The surface this nanobody covers is largely helical, a nonpolar patch bordered by polar side chains and short loops. It belongs to the target, a phage gp6-like head-tail connector protein.

Target sequence: MCSNKLLDKKPLSVPDQEPVDLESVKEFMNVDFDEKNNTISSLIIAARTLLEDKYDIGIVKKRLQVVVDNSCGGIELPGFPVSNISAVDKDGAVVDLNTIGGDVVYVESPCSCYLKISYDSGYEIADVPEVYKTAIKEQVTWMFSNLNDVEVAKTIAPLAEVNLLPYRRNGFGVFL

Starting nanobody: EVQLVESGGGLVQAGGSLRLSCVASGIDVENAYMAWYRQPPGNERDWVATIVGDITKYADSVKGRFTVSRDNAKNTLYLQMNSLEPEDTATYYCWDFVNSIWGQGTLVTVSS

In silico complex, binder last:
Amino acid sequence: MCSNKLLDKKPLSVPDQEPVDLESVKEFMNVDFDEKNNTISSLIIAARTLLEDKYDIGIVKKRLQVVVDNSCGGIELPGFPVSNISAVDKDGAVVDLNTIGGDVVYVESPCSCYLKISYDSGYEIADVPEVYKTAIKEQVTWMFSNLNDVEVAKTIAPLAEVNLLPYRRNGFGVFL
Amino acid sequence: EVQLVESGGGLVQAGGSLRLSCVASGIDVENAYMAWYRQPPGNERDWVATIVGDITKYADSVKGRFTVSRDNAKNTLYLQMNSLEPEDTATYYCWDFVNSIWGQGTLVTVSS
Repeated sequence: MCSNKLLDKKPLSVPDQEPVDLESVKEFMNVDFDEKNNTISSLIIAARTLLEDKYDIGIVKKRLQVVVDNSCGGIELPGFPVSNISAVDKDGAVVDLNTIGGDVVYVESPCSCYLKISYDSGYEIADVPEVYKTAIKEQVTWMFSNLNDVEVAKTIAPLAEVNLLPYRRNGFGVFL
Repeated sequence: EVQLVESGGGLVQAGGSLRLSCVASGIDVENAYMAWYRQPPGNERDWVATIVGDITKYADSVKGRFTVSRDNAKNTLYLQMNSLEPEDTATYYCWDFVNSIWGQGTLVTVSS
């Protein structure tokens, strides 16, 4: 009897580039000097990753893998939007999946108690919504202003939260 | 898999020095947003120092005595602790922001 649980979730790749560049973030922050360029570049990565995790969304394209104990239901993959979905069973054999609604996958009968699903999460750089880019810049600004207090820096910037709350996903789900 | 392994703790006299190491795997320390924390016996975990890009920051209680650095070739973060005081006795942890992971910690005991 399968438990219909998410057993594992991990990245298989890192993004090739970030959806905002250093100069656009510096302009947003009103920074006109170069001494903190490496710091701001590192904060862009941290901000994007934090927002993706907090809201269970995909901002920039990367490869993800989930392992599920799925019997006979549809699966809602985390990190919407999703694409290029493939799956194998416990023996490594390819399992054909059908997609419903963009991020829900369906496994034909007979059911499998083990699926390893690999897929792309997020947008191509050119297609990243402007609201996501603005939220990243807001989050970088927040982190940069709070580097003396990591507990504050790792919270969501108020303006980023206002912009992103409508886009929050429910995370992994299985629909019977 | 991302892992952080602290080492270099031990018993040291007040006024002494010790260097802690945090060896990372699965991330590059050069580009990481990382921190050192410490947990004194019976107390909550306290922030000690942060390194992100070209910025280092320190808690007031350690400023001037502790220095964070990294060796990118060894993928290792260091905490150099000088002029140690009994109040510095704690388990020291390194932490990676992006992956939200901790090391197992290394115990530092400073005797008077």

Every structure and outcome here comes from computation, with nothing measured in a lab. Numbering runs sequentially along each chain rather than by an antibody scheme. Edits are always in the binder, and the starting design is the first lead.

## Variant 1

Should N31S+T50F+D54P go into affinity maturation?

Result: No; predicted binding falls sharply.

No reliable pose emerges. In the current lead, N31 (CDR1) hydrogen-bonds to target S42 through backbone, T50 (CDR2) grazes target L147 and V150, and D54 (CDR2) bonds to target N38 and T39. Proline lacks both a carboxylate and a backbone NH, so it may break those last links.

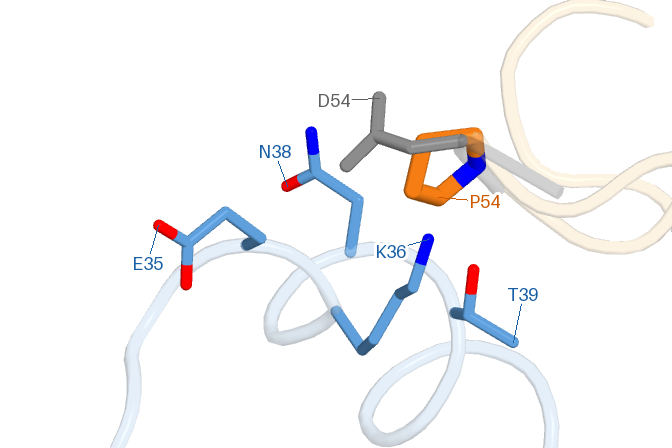
D54P overlaid on the earlier pose near target N38 and T39, with the old side chain gray, the new one orange and target residues blue. The close-ups each come from a single predicted structure, whose polar contacts are dashed; some don't hold up in repeat predictions, and the text doesn't count them.

## Variant 2

Is T50I+F97Y expected to be a stronger binder?

Result: No, a much weaker one in the prediction.

Again the placement is uncertain. F97 (CDR3) rests against target A46, L50, M143 and K154, a mostly nonpolar site that may bury a hydroxyl poorly. Crowding at binder position 50 is also possible.

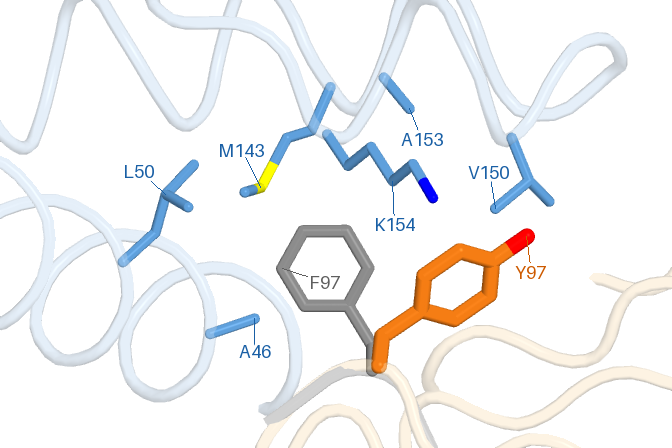
F97Y overlaid on the earlier pose near target A46, L50, M143 and K154.

## Variant 3

Does D54E+I55V sacrifice predicted binding strength?

Result: No, predicted strength improves greatly, making this the current lead.

E54 keeps aspartate's links, adds hydrogen bonds to target T39 and the N38 backbone, and reaches E35 and K36. Its extra methylene plausibly positions the carboxylate better. Next door in CDR2, V55 loses target F144 but retains K36, T39 and L147. The edits' separate contributions are unknown.

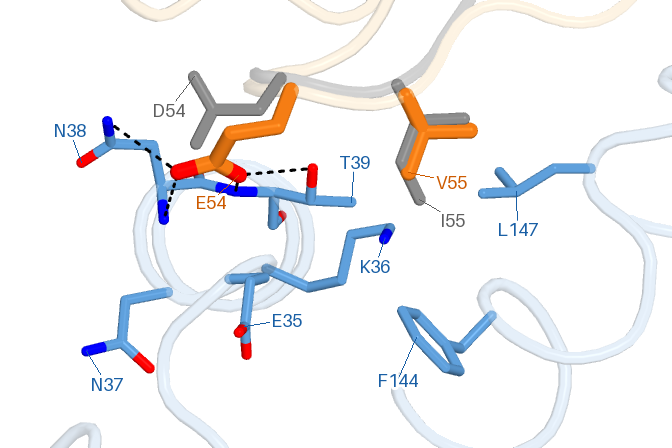
D54E and I55V near target K36, N38, T39 and L147.

## Variant 4

Is the modelled effect of Y33F+V55F+F97V enhancing, neutral or detrimental?

Result: Enhancing; this becomes the current lead.

Without its hydroxyl, F33 (CDR1) adds target A46, V150 and A153 to L43 and L147. The smaller V97 gives up A46, L50 and M143, touching V150 and K154, while binder V98 picks up L50. F55 keeps L147 and its backbone bond to T39, though binder N31 loses its bond to S42. Together, the edits may fit the nonpolar patch better.

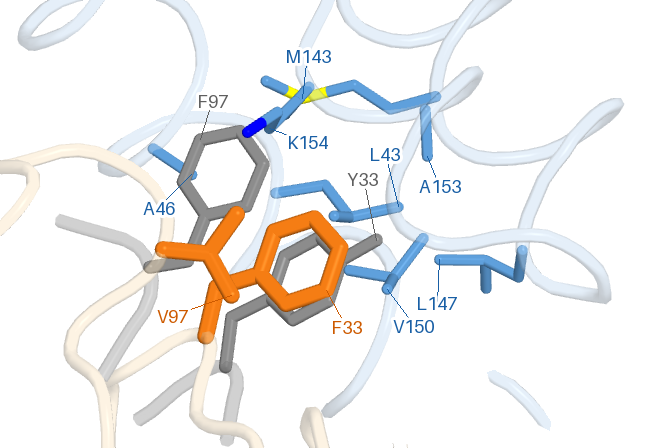
Y33F and F97V near target L43, A46, V150 and A153.

## Variant 5

What does N31K+F33Y+K57V do to predicted target engagement?

Result: Probably little, so the current lead stays.

K31 keeps target I45 and restores the backbone bond to S42. Y33 loses target L147 and A153, while V57 (CDR2) touches N148 just as lysine does. Gains and losses may cancel.

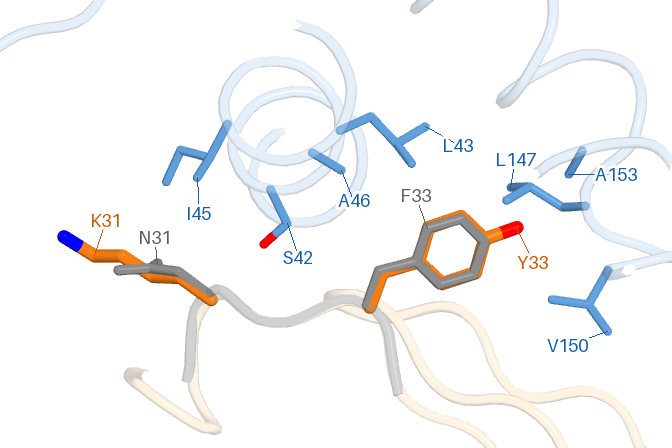
F33Y and N31K near target S42, L43, I45 and A46.

## Variant 6

Would G53S+V98N disrupt modelled binding?

Result: Yes, the predicted disruption is severe.

The binder finds no dependable position. G53 (CDR2) skims target N38, T39 and S42, where a side chain may distort the loop. V98 (CDR3) lies against target A46, T49 and L50, probably poor surroundings for a polar amide.

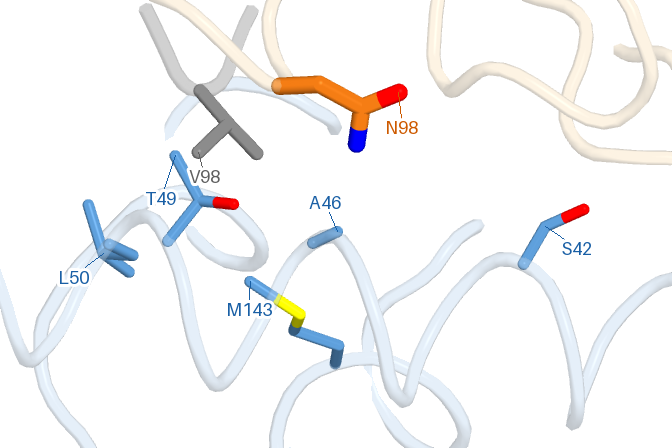
V98N overlaid on the earlier pose near target A46, T49 and L50.

## Variant 7

Does E54D+F55L+K57L belong in an affinity-maturation round?

Result: No; it seems to undermine predicted binding badly.

D54 retains target N38 but loses K36 and all its bonds to T39. L55 adds packing against T39, and L57 trades target N148 for L147. The thinner hydrogen-bond network suggests that reach matters at binder position 54, since the charge is unchanged.

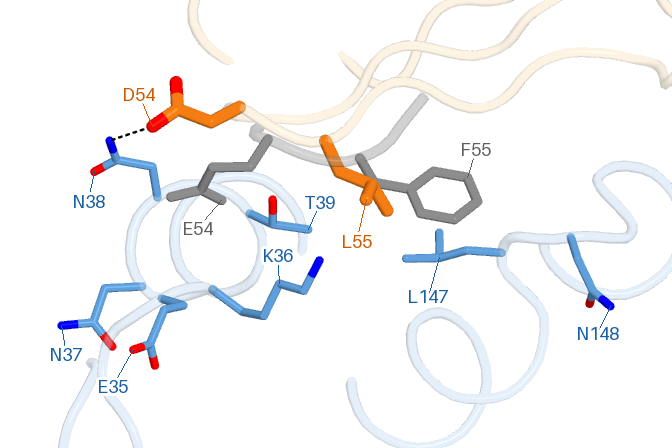
E54D and F55L near target K36, N38, T39 and L147.

## Variant 8

Is G53L+E54N+K57Y computed to bind more strongly?

Result: No, it is predicted to bind far more weakly.

No trustworthy complex forms. Leucine adds bulk beside target N38 and T39, asparagine lacks glutamate's reach and charge, and tyrosine puts a ring where K57 meets target N148. Any of these could contribute.

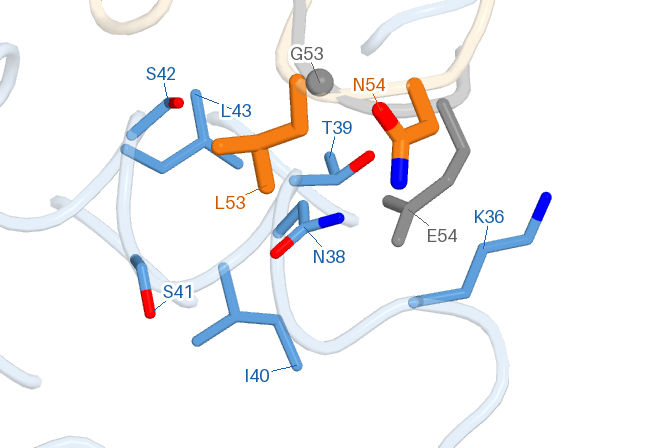
E54N and G53L overlaid on the earlier pose near target N38, T39 and S42.

## Variant 9

Does T50I+N99S cost predicted binding strength?

Result: Yes, a great deal of it, by the prediction.

I50 now presses against target L147 and V150, but binder F33 and V97 both lose V150, and E54 loses a bond to N38. S99 (CDR3) drops a faint contact with target T49. The larger residue at 50 may displace its neighbors, consistent with variants 1 and 2.

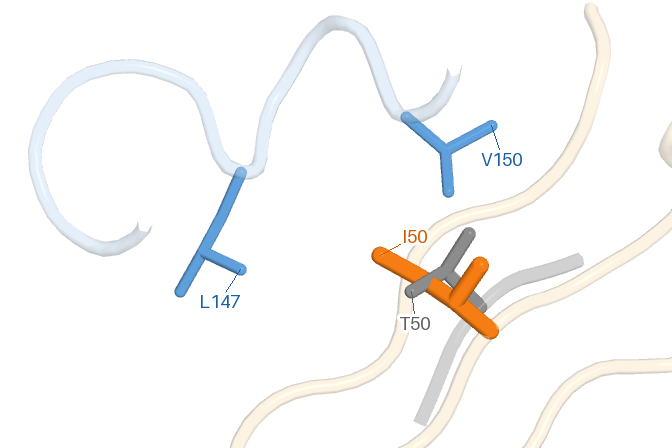
T50I near target L147 and V150.

## Variant 10

How does N31T+W95Y+N99R affect computed affinity: enhancing, neutral or detrimental?

Result: Enhancing, and the variant takes over as the current lead.

T31 keeps target I45 and regains the backbone bond to S42. In CDR3, Y95 hydrogen-bonds to target K154, which tryptophan merely leans on, and the long R99 settles against T49. These additions plausibly secure the patch's edges, though none is tested alone.

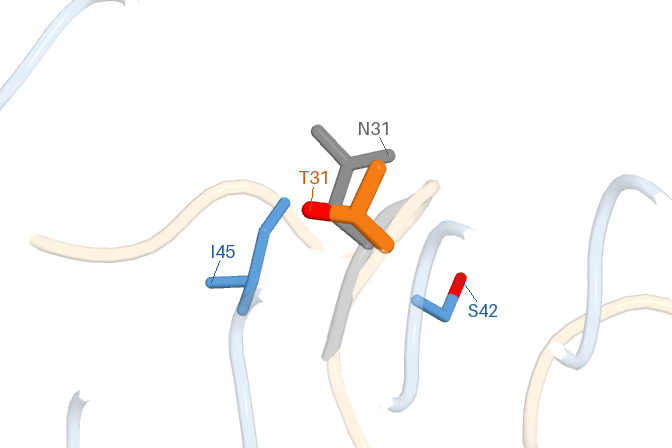
N31T near target S42 and I45.

## Variant 11

What consequence is predicted for target engagement with T31L+G53Y+Y95K?

Result: Probably much weaker engagement.

The pose is unresolved. L31 and Y53 both add bulk near target S42, while K95 replaces the hydroxyl bonded to target K154 with a like charge. Crowding and repulsion are both plausible.

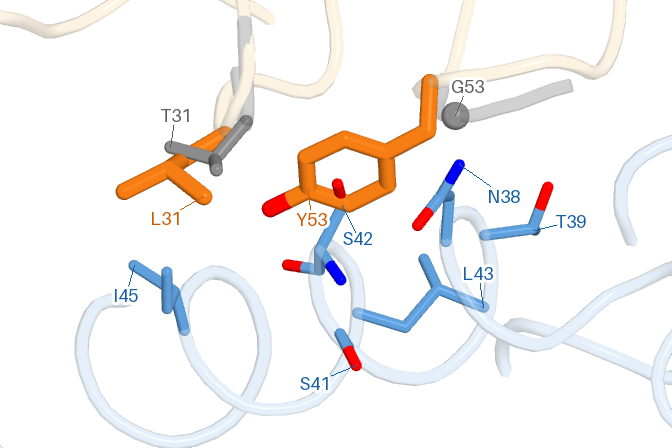
T31L and G53Y overlaid on the earlier pose near target T39, S42 and I45.

## Variant 12

Is V52I+G53R+S100T expected to disrupt binding?

Result: Yes, predicted binding declines.

R53 lies along target N38, T39 and S42, bonding to S42. However, I52 (CDR2) loses valine's backbone bond to T39 and its L147 contact, and binder E54 loses K36 and the N38 backbone. Position 100 (CDR3) has no lasting contact either way. The bulkier loop appears to sit less well.

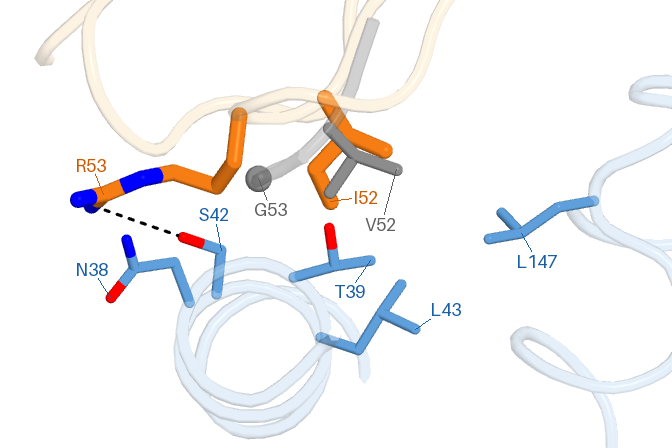
V52I and G53R near target T39, S42, L43 and L147.

## Variant 13

Should F33S+G53D advance to affinity maturation?

Result: No; modelled binding drops steeply.

No convincing pose remains. Serine removes the ring covering target L43, A46, L147 and A153, probably leaving a gap. D53 also puts a second negative charge beside binder E54.

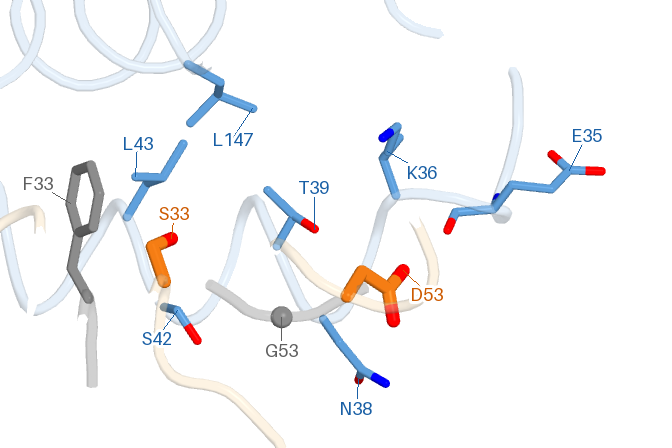
F33S and G53D near target N38, T39, L43 and L147.

## Variant 14

Does E30H+G53R+K57Q make a stronger predicted binder?

Result: No, the prediction is far weaker.

R53 again bonds to target S42, while the unedited binder V52 loses L43 and its backbone bond to T39. H30 (CDR1) gives up a marginal contact with S42, and Q57 keeps N148. Arginine may gain its contacts at its neighbor's expense.

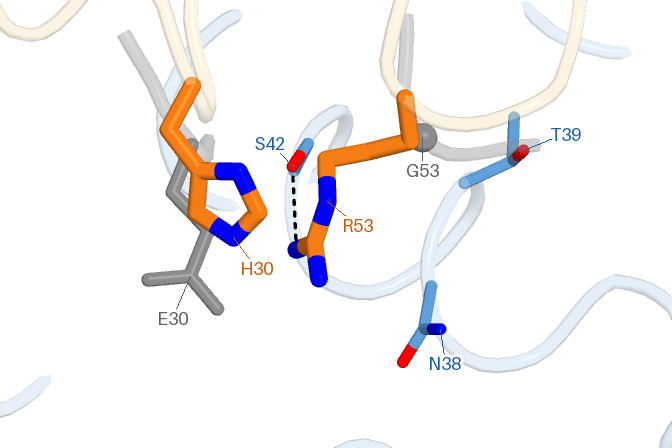
G53R and E30H near target N38, T39 and S42.

## Variant 15

Does G53Q+F55A+R99I give up modelled binding strength?

Result: Yes, predicted strength falls.

Q53 packs against target N38 and T39 and bonds to S42. A55 touches T39 but loses its backbone bond there and its L147 contact, and I99 loses target T49. New packing by framework residues Y37 and W47 apparently fails to compensate.

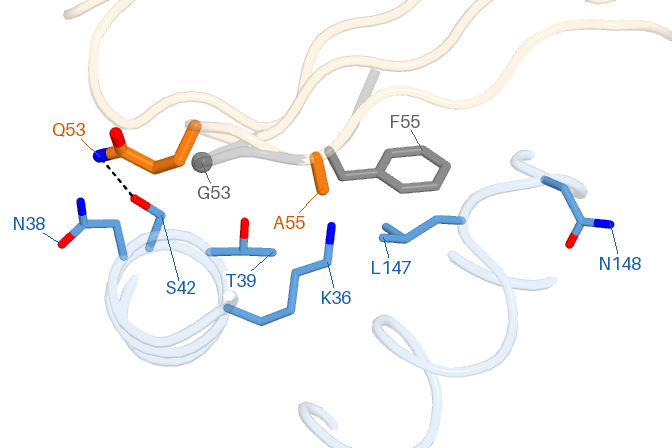
F55A and G53Q near target N38, T39, S42 and L147.

## What this target wants

The best design is variant 10, which carries forward the edits of variants 3 and 4. It has a confidently modelled interface and is predicted to bind far better than the start.

Final sequence: EVQLVESGGGLVQAGGSLRLSCVASGIDVETAFMAWYRQPPGNERDWVATIVGEFTKYADSVKGRFTVSRDNAKNTLYLQMNSLEPEDTATYYCYDVVRSIWGQGTLVTVSS

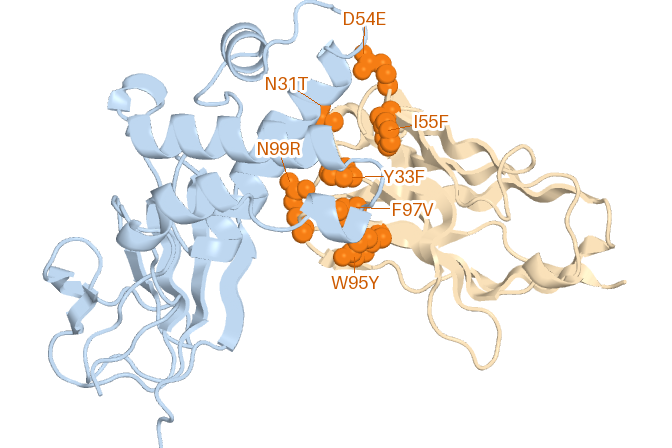
The whole final complex, with the target pale blue, the binder pale orange and side chains that differ from the start as orange spheres.

The predictions favor a CDR2 anchored on target N38 and T39, with glutamate at binder position 54 and backbone bonds from V52 and F55. Over the nonpolar patch, they favor an aromatic ring at 33, facing target L43, A46 and L147, and compact valines at 97 and 98, facing V150 and L50 respectively. Around the edges, binder T31 bonds to target S42, Y37 to E151 and Y95 to K154, while R99 covers T49.

They argue against replacing binder G53, enlarging T50, shortening E54, or putting small polar residues at 33 or 98. Because edits always come in groups, these preferences remain inferences. Even so, several variants show that a new contact need not improve predicted binding when established ones are lost alongside it.